An arginine on a helix is the most distinctive residue of this site on a BolA family transcriptional regulator from an Acetobacteraceae bacterium. The binder is an antibody Fv, numbered sequentially along each chain. All structures are predictions, and effects on binding are estimated from those models rather than measured.

Target: MPESEQLVDSKPRFKRVSRILTEFFPGDSIKIVDESHRHAKHVGRIEKKGTAEGAEETHFAIEIASEKFKDLSRIDRQRMIHDLLKEEFETGLHSLKLSLKEI

Starting Fv: VH: EVQLVESGGDLVKPGGSLKLSCAASGFTSFVIGESWVRQTPDKRLEWVATIRFGGRYKYYPDTVKGRFTISRDNAKNTLYLQMSSLKSEDTAMYYCTRDTYGGGGSVGTMDYWGQGTSVTVSS VL: NIMMTQSPSSLAVSAGEKVTMNCKSSQSLLIEQLKESKLAWYQQKPGQSPKLLIYWASDRASGVPDRFTGSGSGTDFTLTISSVQTEDLAVYYCHQDYVSNSDTFGGGTKLEIK

A model of the two together, with the target as the first chain:
């Protein structure tokens, strides 16, 4: 039994993002890193409310290498990934760092 | 070459049902989403449904939620709008649209529109 | 829902004149991560389907003449036609799809050529 699937509730955004990107870039190299721990202590947010319930998955770094980028400009690649993850930004994803390479 | 073709529009009575189809052909670009937009007799445009990721996400405005269902058949490359409990205010020309990236001027908004299919809801 | 208000509702100009029409959203359409506003303009000529003119507030769709210019950000947007041609007779709609569960069009600006 894969223990990681039982832990989906602990990393629900990571799992959703992984599922979406794998569906749209099947067989491609995809690397997803949750960097939220580096940004959890924004001054205004600390003073508003504690984070004892768990840090939100708010900052991701994503690398994708795909033939699908061949005819897309750099800005269009960024626009496309943002549109793919639109619901995630609406529910608390704050920042993406992107490396989107054609192969 | 690239085409969206709607069909299934008809005259129906209030409370009736109708299923619209939109056949797509000639697309080589990356499709993010598909939508139905209607144009009422007063020429206002109103969004009525969106489907994203081949069916994973479906969105509706409150005016049609619970009465309309968007769906697609990936094998036939065909989008559907199942309409039920139809009201006179549902009378409109119904367009299907696509949000694409890649070819042409595609940039993740309704960059392709069909010619429309007419729905009239009248006693 | 995000309300989209267009003005004027109609106008008439002579060919060759400059035209400006406005679109205002009830909330910001700015996507901070991209620093771009999710606003589009559509042209609908008589008897035709809407056709995309401008996306991301200021980019022209393929085949759209450069006399069409989109500008603005956040809540206030403008479509400008620098020298109106007779074939520009149409209704012009602005549109936002900033959030997934809301898609809204403005009420349109009807452009007539004298």
């Amino acid at each position: 039994m894969p223990e990681s699937e039982q832990l989906v509730d602990s990393k629900p955004r990571f799992k959703r993002v992984s599922r979406i990107l794998t569906e749209f870039f099947p067989g491609d190299s995809i690397k997803i890193v949750d960097e939220s721990h580096r940004h959890a202590k924004h001054v205004g947010r600390i003073e508003k409310k504690g984070t004892a319930e768990g840090a939100e998955e708010t900052h991701f770094a994503i690398e994708i290498a795909s033939e699908k980028f061949k005819d897309l400009s750099r800005i269009d690649r960024q626009r496309m990934i943002h549109d793919l993850l639109k619901e995630e930004f609406e529910t608390g994803l704050h920042s993406l760092k992107l490396s989107l390479k054609e192969i | 070459e690239v085409q969206l073709v709607e069909s299934g529009g008809d005259l129906v009575k209030p409370g009736g049902s109708l299923k619209l189809s939109c056949a797509a052909s000639g697309f080589t670009s990356f499709v993010i989403g598909e939508s139905w937009v209607r144009q009422t007799p007063d020429k206002r445009l109103e969004w009525v449904a969106t489907i994203r990721f081949g069916g994973r996400y479906k969105y509706y405005p409150d005016t049609v939620k619970g009465r309309f269902t968007i769906s697609r058949d990936n094998a036939k490359n065909t989008l559907y709008l199942q309409m039920s409990s139809l009201k006179s205010e549902d009378t409109a020309m119904y367009y299907c649209t696509r949000d694409t990236y890649g070819g042409g001027g595609s940039v993740g908004t309704m960059d392709y529109w069909g010619q429309g299919t007419s729905v009239t809801v009248s006693s | 829902n995000i309300m989209m208000t267009q003005s004027p509702s109609s106008l008439a100009v002579s060919a060759g004149e400059k035209v400006t029409m406005n679109c205002k959203s009830s909330q910001s359409l700015l996507i901070e991560q991209l620093k771009e506003s999710k606003l589009a303009w559509y042209q609908q000529k008589p008897g035709q389907s809407p056709k995309l003119l401008i996306y991301w507030a200021s980019d022209r769709a393929s085949g759209v003449p450069d006399r069409f210019t989109g500008s603005g950000s956040g809540t206030d947007f403008t479509l400008t036609i620098s020298s109106v041609q007779t074939e520009d007779l149409a209704v012009y709609y602005c549109h936002q799809d900033y959030v997934s569960n809301s898609d809204t069009f403005g009420g349109g600006t009807k452009l007539e050529i004298k």

That arginine, target Arg79, is initially surrounded by light-chain Leu34, Glu36, Trp56 and Asp59 and heavy-chain Tyr101. Nearby, the heavy chain covers target Ile20, Phe24 and Leu84. The starting Fv is the first lead.

## Design 1

Heavy-chain Y59L with light-chain D59Y is a large predicted loss. Heavy-chain Tyr59 hydrogen-bonds to target Glu87, and light-chain Asp59 forms a salt bridge with target Arg79. Neither replacement can reproduce its predecessor's bond, but the complex cannot be modelled reliably, so the cause is uncertain.

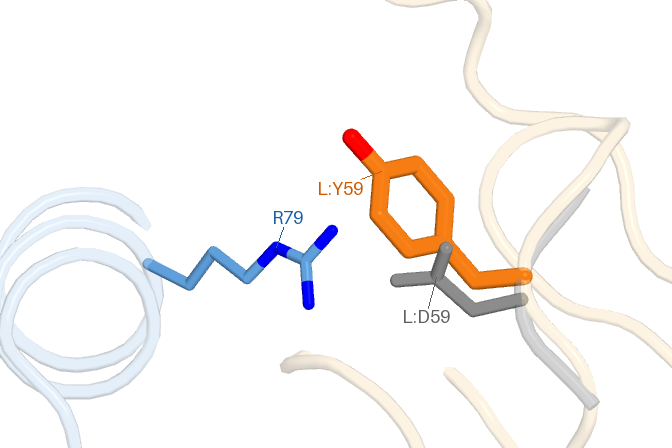
Light-chain D59Y near target Arg79, overlaid on the earlier pose, with the old side chain gray, the new one orange and target residues blue. Each close-up shows one of several predicted models, with close polar atoms joined by dashes; only those that persist from model to model count as bonds in the text.

## Design 2

Light-chain L34T/S100K comes out far behind in the prediction. Leu34 lies against target Gln78, Arg79 and His82, while Ser100 hydrogen-bonds to target Glu90. Threonine may be too short and lysine too long, although no dependable binding mode emerges to check this.

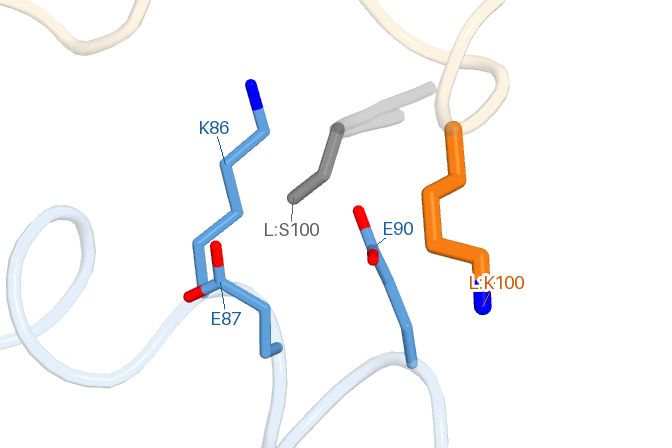
Light-chain S100K overlaid on the earlier pose, with target Lys86, Glu87 and Glu90.

## Design 3

Light-chain I31V/L34R is expected to enhance affinity and becomes the current lead. Val31 lacks the isoleucine's steady contact with target His82. Arg34 still meets that histidine and adds a hydrogen bond to target Gln78, which may offset placing a positive charge near target Arg79.

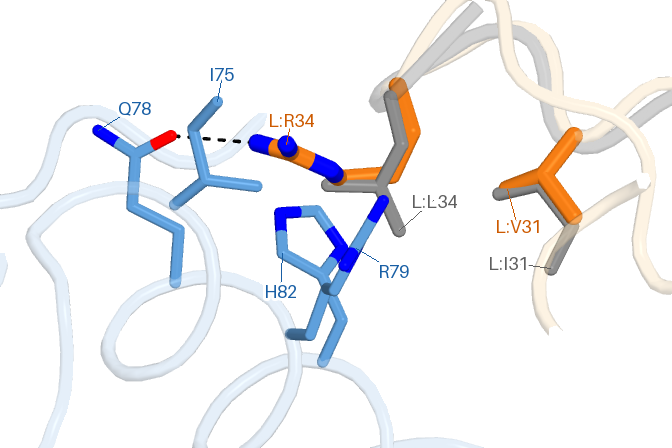
Light-chain I31V/L34R with target Ile75, Gln78, Arg79 and His82.

## Design 4

Heavy-chain I32F with light-chain R34Q is predicted to be very harmful. Ile32 originally nestles against target Phe24 and Leu84, where a rigid ring might not fit, and glutamine shortens the side chain that reaches target Gln78 and His82. The model is too uncertain to implicate either mutation.

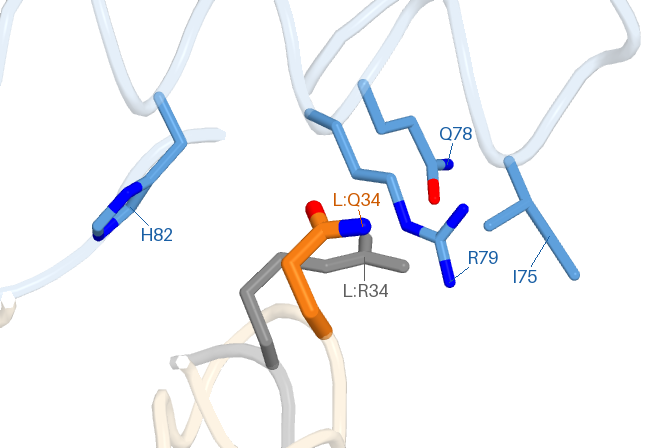
Light-chain R34Q with target Ile75, Gln78, Arg79 and His82.

## Design 5

Light-chain W56K/S100Y is expected to reduce affinity sharply, and its placement on the target is unreliable. Lysine substitutes a positive charge for the ring resting against target Arg79, while tyrosine adds bulk where serine bonds to target Glu90. Repulsion and crowding are both plausible.

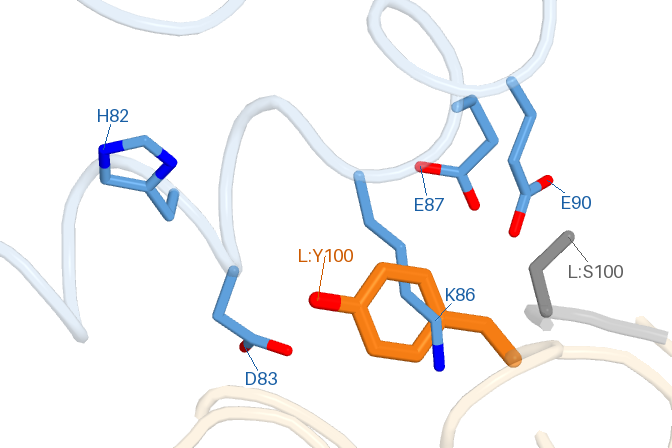
Light-chain S100Y overlaid on the earlier pose, with target His82, Asp83, Lys86, Glu87 and Glu90.

## Design 6

A large predicted loss follows heavy-chain R52G/G102N. Arg52 forms salt bridges with target Asp83 and Glu87 and a hydrogen bond to the Asp83 backbone, whereas Gly102 only grazes target Leu72. Neither new residue holds a contact and the Fv changes position, probably for want of the arginine's anchoring.

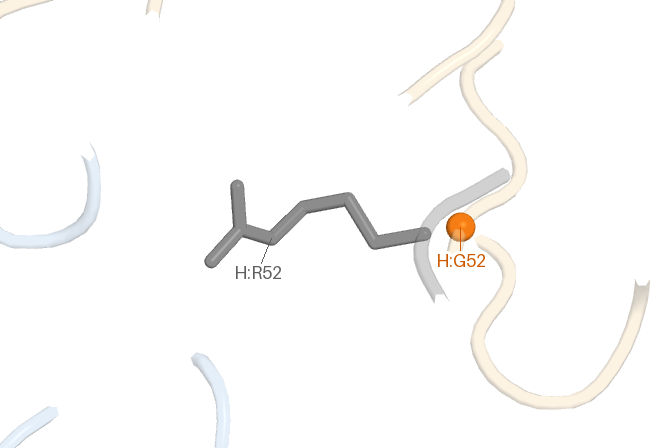
Heavy-chain R52G, with the old binder superimposed on the new pose and no target residue near enough to draw.

## Design 7

Heavy-chain F30Y/G108L falls far behind in the prediction. Phe30 sits against target Phe24, Lys68 and Met80, but Tyr30 only brushes target Asp83, and Leu108 loses the glycine's faint contact there. The Fv moves, breaking hydrogen bonds from heavy-chain Arg52 and Tyr59. A hydroxyl may suit this largely nonpolar patch poorly, or leucine may distort CDR-H3.

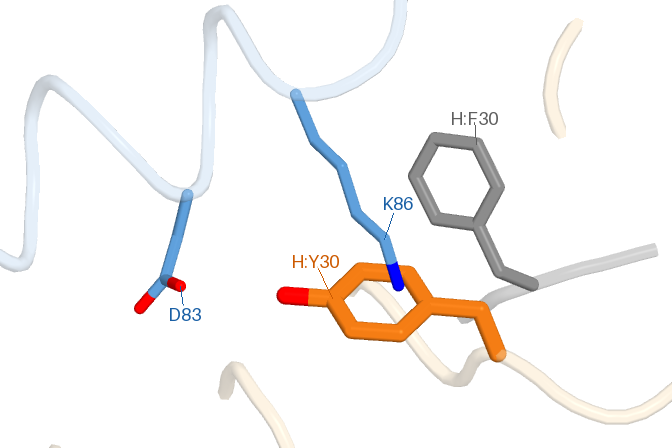
Heavy-chain F30Y near target Asp83 and Lys86, with the old binder superimposed on the new pose.

## Design 8

Heavy-chain Y101F with light-chain W56Q is predicted to be harmful. Phe101 stays against target Leu72 and Met80 and also meets Arg79 and Asp83, but cannot make the tyrosine's hydrogen bond to Asp83. Gln56 hardly reaches target Arg79, which tryptophan covers. Either loss could account for the result.

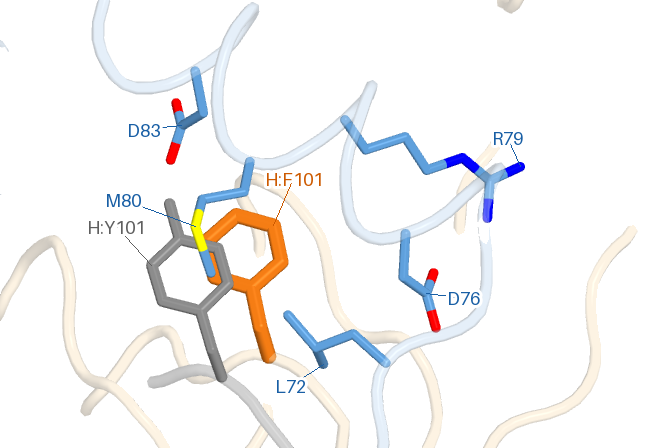
Heavy-chain Y101F with target Leu72, Asp76, Arg79, Met80 and Asp83.

## Design 9

Light-chain Q33D/R34M yields a predicted gain, and both mutations join Val31 in the current lead. Asp33 touches target Phe89 as glutamine does. Met34 gives up the hydrogen bond to target Gln78 but lies along Gln78, Arg79 and His82. Removing the like charge beside Arg79 probably helps, though the aspartate may contribute.

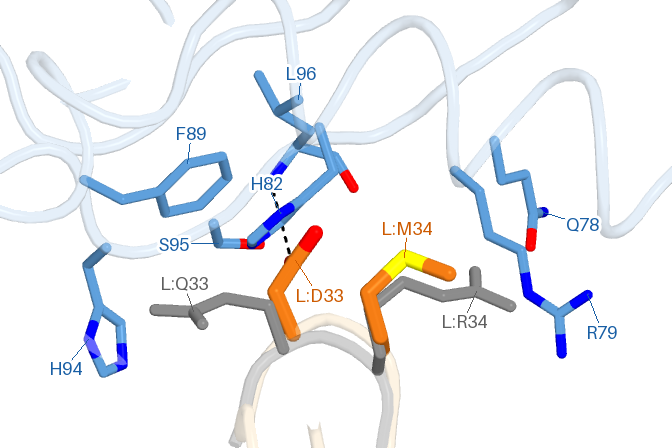
Light-chain Q33D/R34M with target Gln78, Arg79, His82, Phe89, His94, Ser95 and Leu96.

## Design 10

Heavy-chain G108D with light-chain Y98W is expected to reduce affinity greatly. Gly108 is at the fringe of target Asp83, and Tyr98 at that of target Lys86 and Glu90. An acid could repel Asp83 and a larger ring could crowd its neighbours, but the prediction settles on no trustworthy complex.

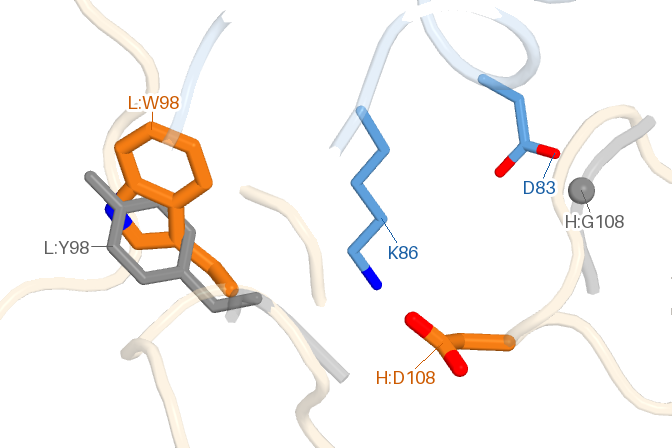
Heavy-chain G108D and light-chain Y98W overlaid on the earlier pose, with target Asp83 and Lys86.

## Design 11

Heavy-chain G54N with light-chain V99S is predicted to be harmless but no improvement, and is not retained. Heavy-chain position 54 makes no lasting target contact either way, and serine, like valine, only skims target Lys86 and Glu90. Small contact gains and losses elsewhere appear to cancel.

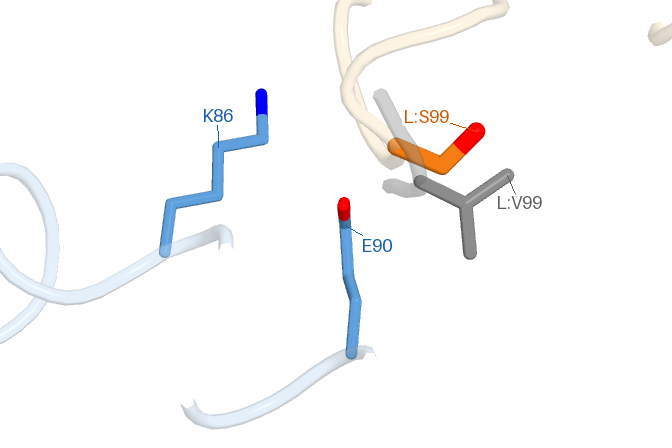
Light-chain V99S with target Lys86 and Glu90.

## Design 12

Heavy-chain Y101F/G108T comes out behind in the prediction. Phe101 meets target Phe24 and Met80 but leaves Asp83, while Thr108 makes no steady contact and heavy-chain Val107 parts from target Asp76. Both Y101F designs lose the Asp83 hydrogen bond, suggesting that the hydroxyl matters, although neither tests it alone.

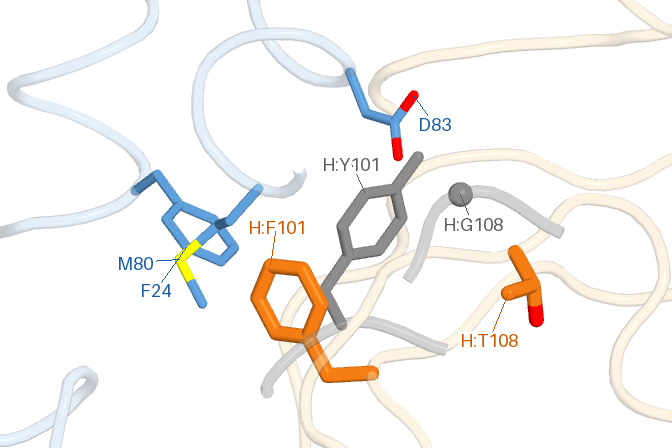
Heavy-chain Y101F/G108T with target Phe24, Met80 and Asp83.

## Design 13

The prediction for light-chain W56D/V99N is a large loss. Asp56 trades the tryptophan's contact with target Arg79 for a salt bridge, and Asn99 remains marginal to target Lys86 and Glu90. Since designs with lysine or glutamine at position 56 also trail, the broad ring seems more valuable than another charge partner.

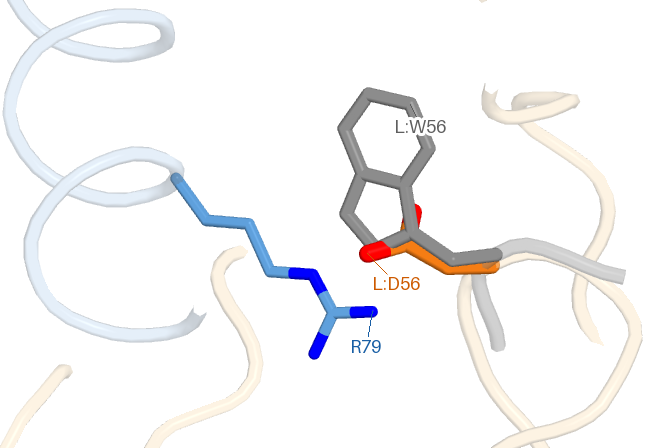
Light-chain W56D with target Arg79.

## Design 14

Heavy-chain F53L with light-chain V99S is predicted to be helpful and becomes the current lead. Leu53 keeps the phenylalanine's contacts with target Ile20 and Leu84 and also reaches Phe24, while heavy-chain Arg56 withdraws from the like charge of target Arg19. Ser99 stays peripheral, as in Design 11, so a better-fitting leucine is the likelier explanation.

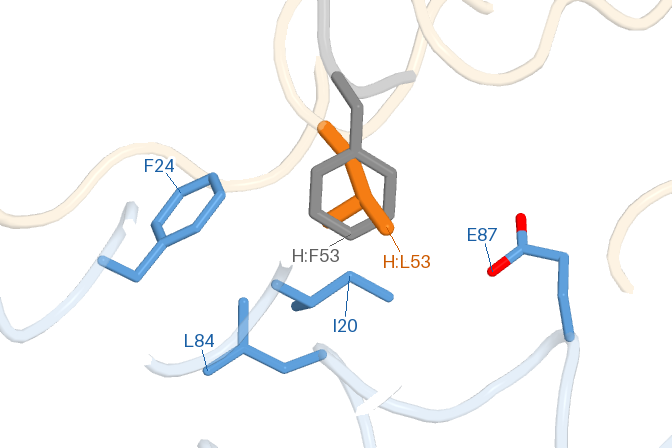
Heavy-chain F53L with target Ile20, Phe24, Leu84 and Glu87.

## Design 15

Heavy-chain Y59L with light-chain S100D is expected to reduce affinity. Leu59 loses the hydrogen bond to target Glu87 and scarcely contacts it. Asp100 keeps the backbone bond to target Glu90 but not the serine's side-chain bond, and its new salt bridge with target Lys86 brings it close to the acidic Glu87 and Glu90. Gains elsewhere apparently do not compensate.

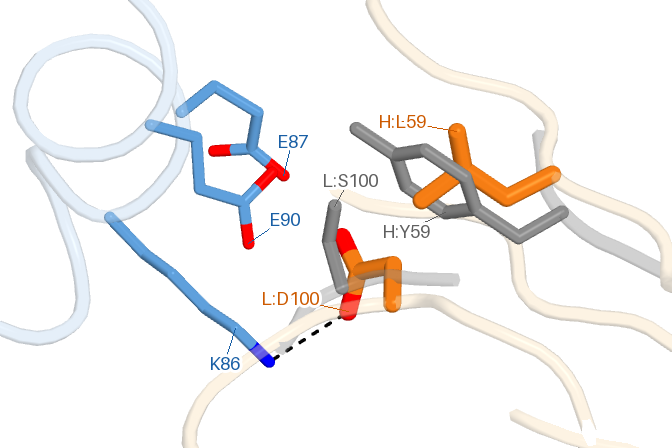
Heavy-chain Y59L and light-chain S100D with target Lys86, Glu87 and Glu90.

## Design 16

Heavy-chain R56L with light-chain S99R leaves predicted affinity essentially unchanged and is not adopted. Leu56 preserves contact with target Ile20 but drops the salt bridge to target Glu23, and Arg99 engages target Lys86 and Glu90 as little as serine does. That salt bridge may therefore be dispensable.

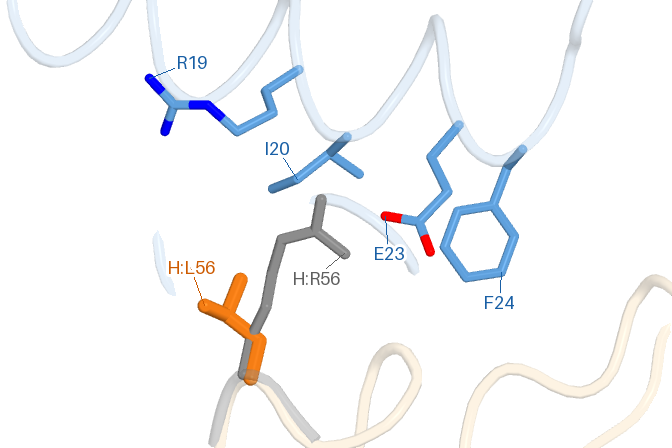
Heavy-chain R56L with target Arg19, Ile20, Glu23 and Phe24.

## The final design and the target's preferences

Design 14 is the best overall, carrying heavy-chain F53L and light-chain I31V/Q33D/L34M/V99S. Its interface is modelled with confidence, and it comes out far ahead of the starting Fv in the prediction.

Final Fv: VH: EVQLVESGGDLVKPGGSLKLSCAASGFTSFVIGESWVRQTPDKRLEWVATIRLGGRYKYYPDTVKGRFTISRDNAKNTLYLQMSSLKSEDTAMYYCTRDTYGGGGSVGTMDYWGQGTSVTVSS VL: NIMMTQSPSSLAVSAGEKVTMNCKSSQSLLVEDMKESKLAWYQQKPGQSPKLLIYWASDRASGVPDRFTGSGSGTDFTLTISSVQTEDLAVYYCHQDYSSNSDTFGGGTKLEIK

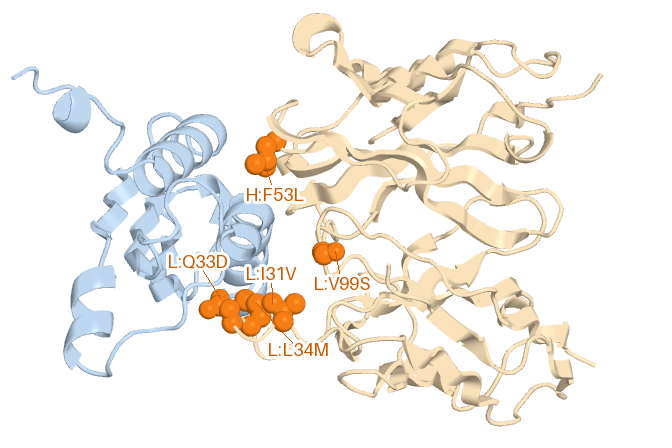
The final complex, with the target pale blue, the binder pale orange and side chains that differ from the start as orange spheres.

Because mutations come in pairs, preferences at single positions are inferences. Around target Arg79, the predictions favor light-chain Trp56, the acids Glu36 and Asp59, and a flexible, neutral methionine at light-chain position 34. On the patch of target Ile20, Phe24, Met80 and Leu84, they favor nonpolar heavy-chain Phe30, Ile32 and Leu53. Target Asp83, Glu87 and Glu90 are best served by the hydrogen-bond donors heavy-chain Arg52, Tyr59 and Tyr101 and light-chain Ser100.

Heavy-chain positions 54 and 56 and light-chain position 99 appear more tolerant. The predictions weigh against removing the tyrosine hydroxyls, giving heavy-chain Gly108 a side chain, putting bulk or charge at light-chain position 100, and exchanging the tryptophan beside target Arg79 for a polar residue, even one that forms a salt bridge.